# Side-chain replacements in a nanobody against a Rhodospirillales protein

The target is a zinc finger/thioredoxin putative domain-containing protein from Rhodospirillales.

Target sequence, possibly a single domain: MAMLVLSVVEEADVNGREILSTGISMVGLGGDDVVCGRCGREMMSQVPIRTMQATLLYRCEGCGALNEVPPDAES

Starting nanobody, numbered sequentially rather than by an antibody scheme: QVQLVESGGGLVQAGGSLRLSCAASGLILRGMTNGWFRQAPGKEREFVAAIFSIGLIFYADSVKGRFTISRDNSKNTQYLQMNSLKPEDTAVYYCAARDVSRGSSKKGPIYWGQGTQVTVSS

Backbone model:
């Protein structure tokens, strides 16, 4: 398990992708602790984000930034 | 005493379907993060699907569009519907649940079932 810093995405680049609102209540069953690329706030805890659907975007509840999993973190 | 009991595994030909069930006792699945993991021989356990406590559902890329996770709160049971099965889906499937609390640092233990074998023949 590790800390994963997401990549910020501009609103214009959503390209029809599904946006999920995230928050500290999103505690998973193991995986990364996921932080926003703009503000560093924890968005999800112990979530297997590297294996989840690659087309999802994640909105930070703290600063409102839109985030994606960095391409080099996907496996 | 907490118990998660899987059922519904078995042998199926590629392209077929199976529905796994995970009945819980000693805990209430509503309000928890629930999910499924799988482990093939010689491989690490990998994420399959989850329903988070707030109702959001996530799938691993390898199963998206073929598998569906659901929960029936009245039966305290979660399900994994597996369609279009492939030989690479062969694994022991485990259900899991975690009591989650508001706040970032306090997490309950993860409860695991015993696992159920799914074998997909070509």
């Amino acid at each position: 398990m590790a800390m994963l810093v997401l990549s910020v995405v501009e609103e214009a680049d959503v390209n029809g992708r599904e946006i999920l609102s995230t928050g500290i209540s999103m505690v998973g069953l193991g995986g990364d602790d996921v932080v926003c690329g703009r503000c560093g706030r924890e968005m999800m805890s112990q979530v297997p984000i590297r294996t989840m659907q690659a087309t999802l975007l994640y909105r930070c509840e703290g600063c409102g930034a839109l985030n994606e999993v960095p391409p080099d973190a996907e496996s | 005493q907490v118990q998660l009991v899987e059922s519904g595994g078995g042998l199926v030909q590629a392209g077929g379907s199976l529905r796994l069930s995970c009945a819980a006792s000693g805990l209430i699945l509503r309000g928890m993060t629930n999910g499924w993991f799988r482990q093939a021989p010689g491989k690490e356990r990998e994420f399959v699907a989850a329903i988070f406590s707030i109702g959001l559902i996530f799938y691993a890329d390898s199963v998206k569009g073929r598998f569906t996770i659901s929960r029936d709160n009245s039966k305290n049971t979660q399900y994994l519907q597996m369609n279009s099965l492939k030989p690479e889906d062969t694994a022991v499937y485990y259900c899991a649940a975690r009591d989650v609390s508001r706040g970032s640092s306090k997490k309950g233990p993860i409860y695991w079932g015993q696992g159920t074998q799914v074998t997909v023949s070509s």

All structures and binding outcomes here are computational predictions, and none has been measured.

## Asn34Ile

The first mutant replaces the binder's Asn34, a CDR1 residue that only grazes target Leu29. The prediction marks this as probably a neutral change, so the starting design remains the baseline. Ile34 grazes Leu29 too, which suggests that added hydrophobicity earns little so far from a partner.

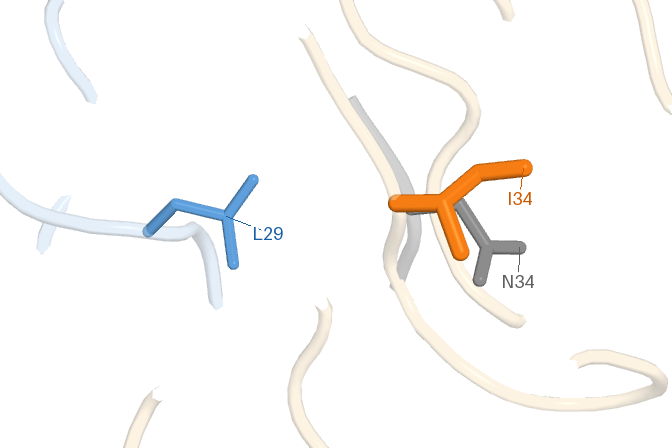
Asn34Ile beside target Leu29, with the old side chain in gray, the new one in orange and target residues in blue. Throughout, dashed lines are the polar contacts of just the one model drawn; the text goes by what most predictions agree on, which may be fewer bonds.

## Lys107Asn and Ile110Val

In CDR3, Lys107 lies against target Val27 and Gln46 and hydrogen-bonds to target Ser45, while Ile110 rests on target Leu29. With both replaced, predicted affinity holds steady, and the baseline stays.

Val110 still reaches Leu29, but the shorter Asn107 finds no lasting partner, and binder Arg98 loses its hydrogen bond to target Gln46. These contacts may be dispensable, or the two replacements may offset each other.

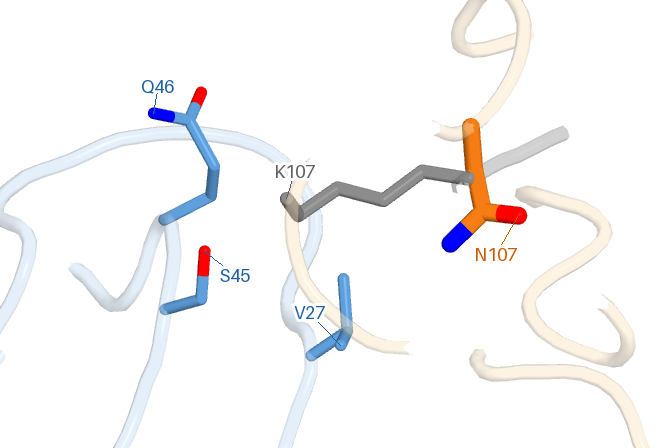
Lys107Asn with target Val27, Ser45 and Gln46.

## Ala97Leu

The binder's Ala97, in CDR3, makes only glancing contact with target Leu29. The leucine mutant is predicted to perform on par with the baseline and is not kept. Its placement on the target is uncertain, however, so this is weak evidence that a larger side chain fits.

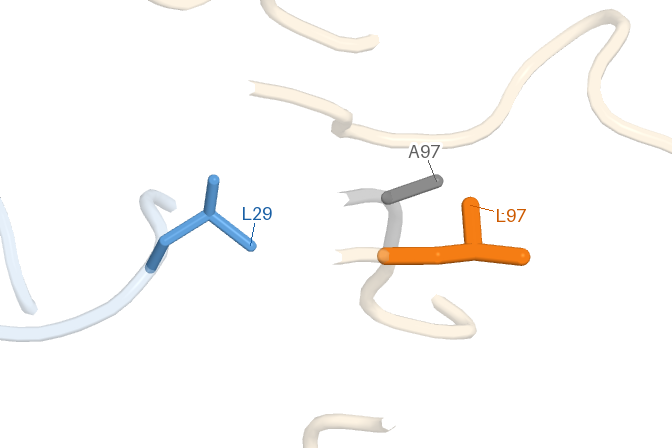
Ala97Leu near target Leu29.

## Ile54Leu and Ile110Val

Ile54 in the binder's CDR2 leans on target Met26, and Ile110 on target Leu29. After both replacements, the binder is predicted to hold the target more tightly, and this mutant becomes the baseline.

Val110 keeps its contact, whereas Leu54 has no consistent one. Binder Ser104 gains a hydrogen bond to target Glu42, but those from binder Arg98 to target Gln46 and binder Lys107 to target Ser45 disappear. The contacts do not readily explain the gain, and neither replacement is tested alone.

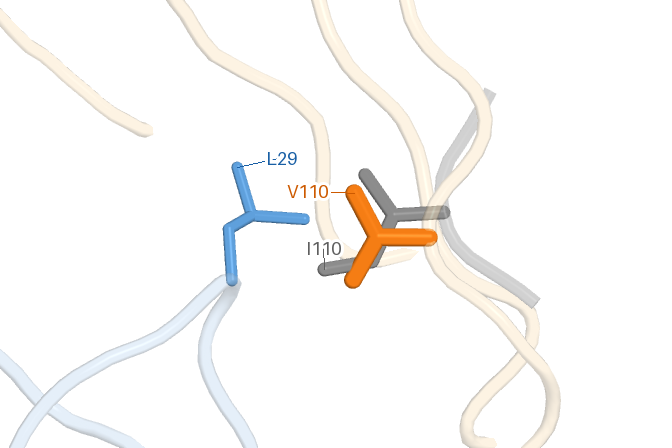
Ile110Val beside target Leu29.

## Gly35Pro and Lys107Tyr

Gly35 in CDR1 just brushes target Leu29, and Lys107 in CDR3 lies along target Val27 and Gln46. For this double mutant, the modelled interface binds far worse, and both replacements are dropped.

No reliable binding arrangement emerges. Proline restricts the backbone and removes an amide hydrogen, which could disturb the nanobody's strand, while tyrosine puts a rigid ring where a flexible chain lay. Either could be responsible.

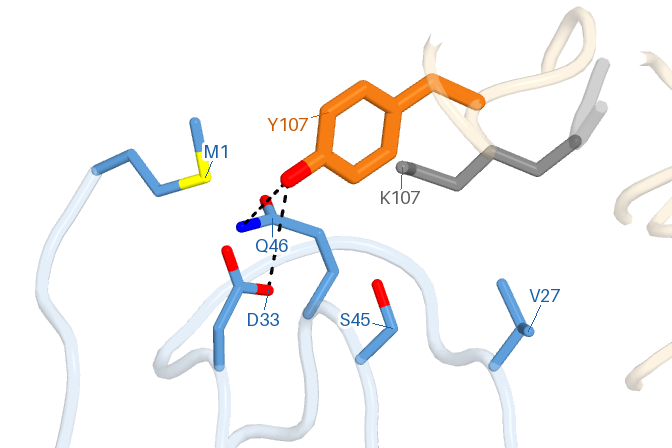
Lys107Tyr with target Met1, Val27, Asp33, Ser45 and Gln46.

## Val110Trp

The binder's Val110 sits against target Leu29. With tryptophan introduced, predicted affinity falls sharply, and valine stays. The mutant cannot be placed on the target with confidence. Since isoleucine and valine both fit here, the likely problem is size: the indole ring may need more room than this spot offers.

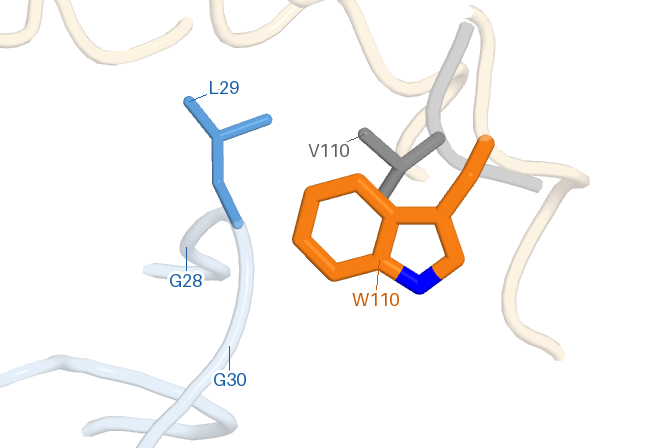
Val110Trp with target Gly28, Leu29 and Gly30.

## Thr33Gly and Phe52Tyr

Thr33 in CDR1 hydrogen-bonds to the backbone of target Val27 and touches target Gly28 and Leu29. Phe52 in CDR2 covers target Met26, Val27, Gly28 and Val47. By prediction, the double mutant is probably a much worse binder, and it is set aside.

Its position on the target is unresolved. Glycine removes the threonine's hydroxyl and packing surface, and tyrosine adds a hydroxyl to a largely nonpolar contact. Both are plausible costs, but this mutant cannot separate them.

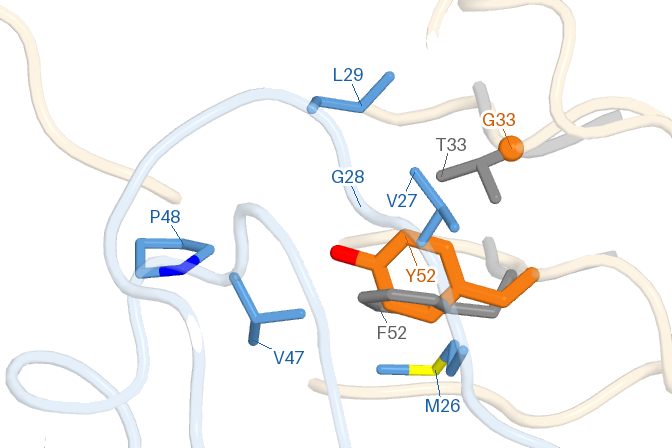
Phe52Tyr and Thr33Gly with target Met26, Val27, Gly28, Leu29, Val47 and Pro48.

## Thr33Gly and Ser104Asn

Thr33, the binder's link to the target's Val27 backbone, is now replaced together with Ser104, which hydrogen-bonds from CDR3 to target Glu42. Predicted affinity drops steeply, leaving the baseline in place.

Again there is no dependable model of the complex. Two large losses share Thr33Gly, which points toward the threonine being important, although each includes a second replacement that could be harmful itself.

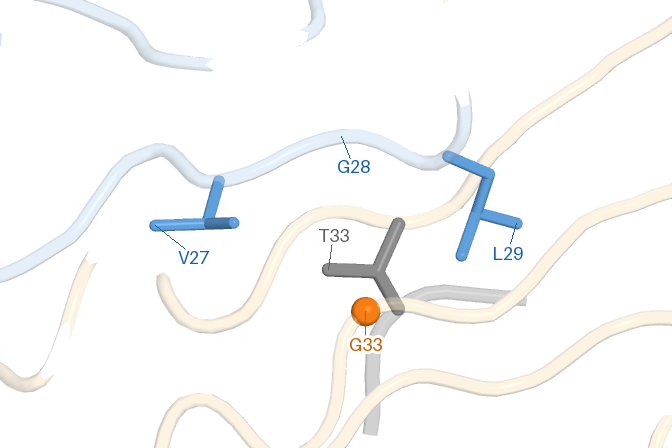
Thr33Gly with target Val27, Gly28 and Leu29.

## Asn34Lys and Leu56Phe

The binder's Asn34 skims target Leu29, and its Leu56, in CDR2, contacts target Leu20. Against the target, this mutant is expected to perform about as well as the baseline, so neither replacement is carried forward.

Lys34 stays marginal, like asparagine and isoleucine before it. Phe56 reaches target Met26 as well as Leu20, but in this pairing the extra nonpolar contact brings no evident benefit.

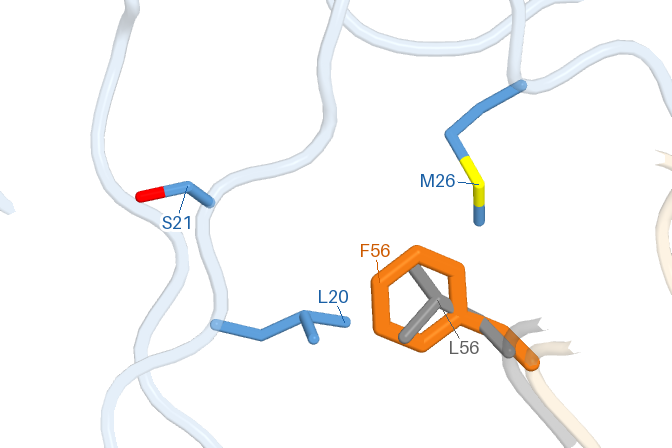
Leu56Phe with target Leu20, Ser21 and Met26.

## Phe52Lys

This mutant changes only the binder's Phe52, whose ring spans target Met26, Val27, Gly28 and Val47. After the replacement, the binder is predicted to hold on far more loosely, and phenylalanine is retained.

The mutant has no well-defined place on the target. Lysine probably cannot match the ring's broad packing surface, and burying its charge among nonpolar groups would be costly.

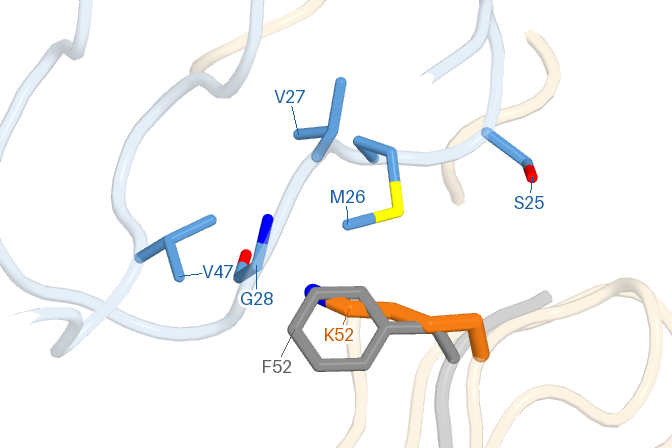
Phe52Lys with target Ser25, Met26, Val27, Gly28 and Val47.

## Phe58Val

Phe58 in the binder's CDR2 touches four target residues: Leu20, Met26, Met52 and Leu56. For the valine mutant, the modelled interface binds better, making it the new baseline.

Val58 keeps only the Met52 contact, and binder Ser104 loses its bond to target Glu42. However, the neighboring binder Tyr59 gains a backbone-to-backbone hydrogen bond with target Gln53. The smaller side chain may let the two backbones settle closer together, which could be worth more than the ring's packing.

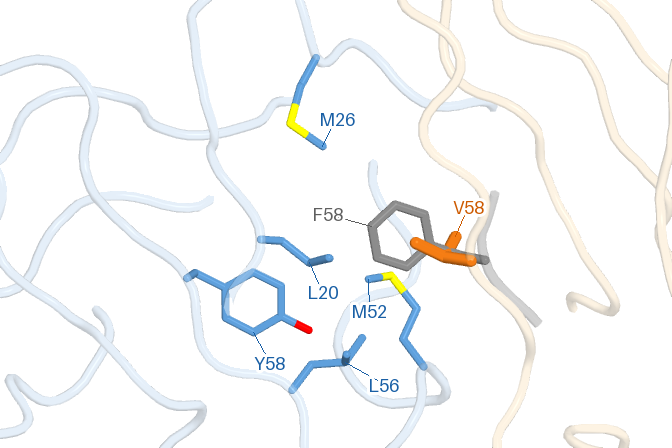
Phe58Val with target Leu20, Met26, Met52, Leu56 and Tyr58.

## Val58Phe and Lys107Asn

The binder's Val58 rests on target Met52, and its Lys107 on target Val27 and Gln46. With phenylalanine and asparagine introduced, computed affinity falls, so the baseline stands.

Phe58 recovers its former contacts, while Asn107 again lacks a stable partner. The loss agrees with the preference just seen for valine at 58, though Lys107Asn may contribute.

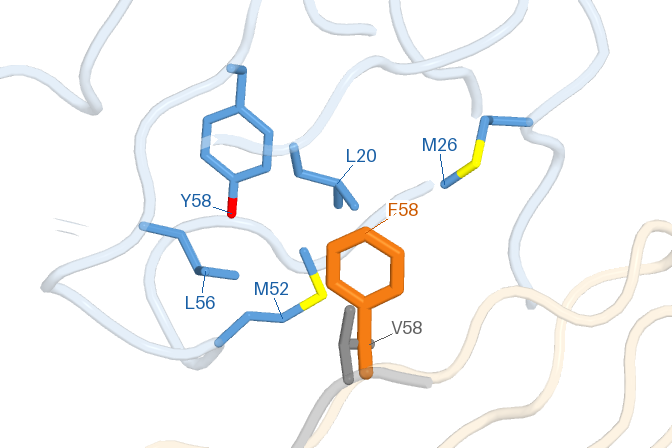
Val58Phe with target Leu20, Met26, Met52, Leu56 and Tyr58.

## Leu56Asp

In the current baseline, the binder's Leu56 lies against target Leu20 and Met26. The prediction marks the aspartate mutant as probably a much better binder, and it becomes the baseline.

Asp56 touches the same two residues. Elsewhere, the binder's framework Lys64 gains a salt bridge with target Glu18, and binder Phe52 loses contact with target Gly28. Aspartate is not an obvious match for leucine and methionine, so the benefit may be indirect: a shorter side chain could allow a shift that brings Lys64 and Glu18 together. That would fit the lack of gain from the mutant carrying Phe56.

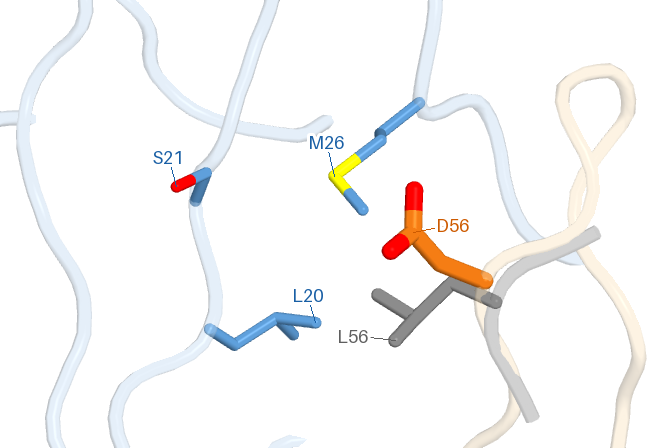
Leu56Asp with target Leu20, Ser21 and Met26.

## Ser53Leu

Ser53 in the binder's CDR2 is at the edge of contact with target Ser25. With leucine there, predicted affinity is essentially unchanged, and serine stays. Leu53 remains just as peripheral, although binder Leu54 now leans on Ser25. A small polar residue probably offers these leucines little hydrophobic surface to bury.

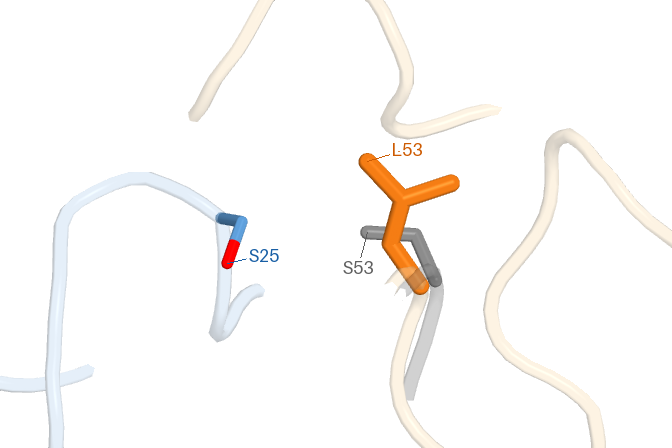
Ser53Leu near target Ser25.

## Val58Phe

The binder's Val58, in contact with target Met52, is now replaced alone, with Asp56 present. This mutant is predicted to perform far worse than the baseline, so valine remains.

Phe58 again reaches target Leu20, Met26, Met52 and Leu56. Binder Phe52 regains target Gly28, and binder Lys107 its bond to target Ser45. Yet binder Asp56 loses target Leu20, and the salt bridge from binder Lys64 to target Glu18 breaks. The ring seems to prevent the arrangement that Asp56 allows, despite making more contacts of its own.

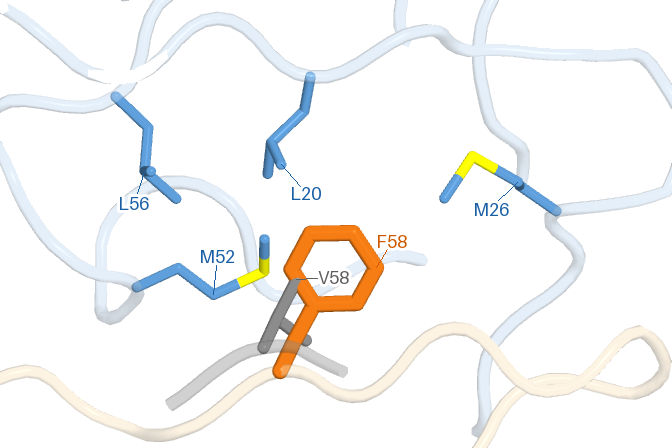
Val58Phe with target Leu20, Met26, Met52 and Leu56.

## Ser105Ala

Ser105 in the binder's CDR3 has no persistent contact with the target. After replacement with alanine, the binder is expected to hold on about as tightly, and the baseline is kept. Ala105 makes no lasting contact either, so the hydroxyl appears to matter little.

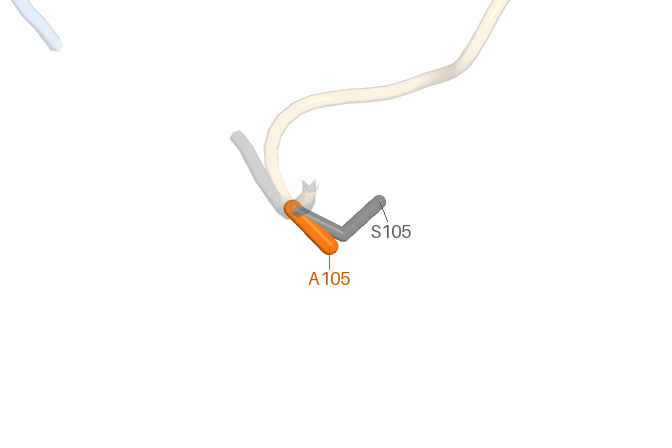
Ser105Ala, with no target residue close enough to be drawn.

## The resulting design

The best design overall carries Ile54Leu, Leu56Asp, Phe58Val and Ile110Val. It is predicted to bind far better than the starting nanobody, though its modelled interface is only moderately confident.

Final sequence: QVQLVESGGGLVQAGGSLRLSCAASGLILRGMTNGWFRQAPGKEREFVAAIFSLGDIVYADSVKGRFTISRDNSKNTQYLQMNSLKPEDTAVYYCAARDVSRGSSKKGPVYWGQGTQVTVSS

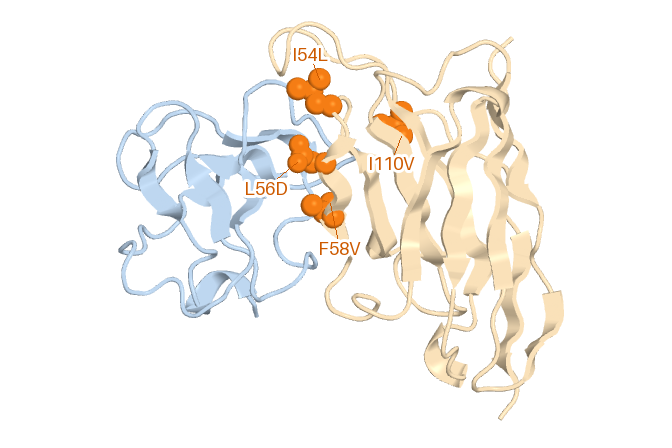
The whole final complex, with the target in pale blue, the binder in pale orange and side chains that differ from the start as orange spheres.

## What the predictions favor for this target

The predictions favor close, largely nonpolar packing along the target's loop from Met26 to Leu29. On the binder, that means keeping the Phe52 ring, a compact aliphatic side chain at 110, and probably Thr33 for its hydrogen bond to the loop's backbone. Binder Phe37, Arg98 and Val100 also meet this loop, but their importance is untested.

Around target Leu20, Met26 and Met52, the predictions favor smaller side chains: aspartate at binder position 56 and valine at 58. These accompany polar links from the binder's Tyr59 backbone to target Gln53 and from its Lys64 to target Glu18. Nearby, binder Asp61 bonds to the backbone of target Thr51 and Ala54. The bond from binder Ser104 to target Glu42 is present in the final model but comes and goes between designs.

The replacements to avoid are lysine at 52, tryptophan at 110 and phenylalanine at 58, especially alongside Asp56. Gly33, Pro35, Tyr52, Asn104 and Tyr107 are suspect, but appear only in double mutants. Those tried at the binder's peripheral positions 34, 53, 97 and 105 bring no predicted gain.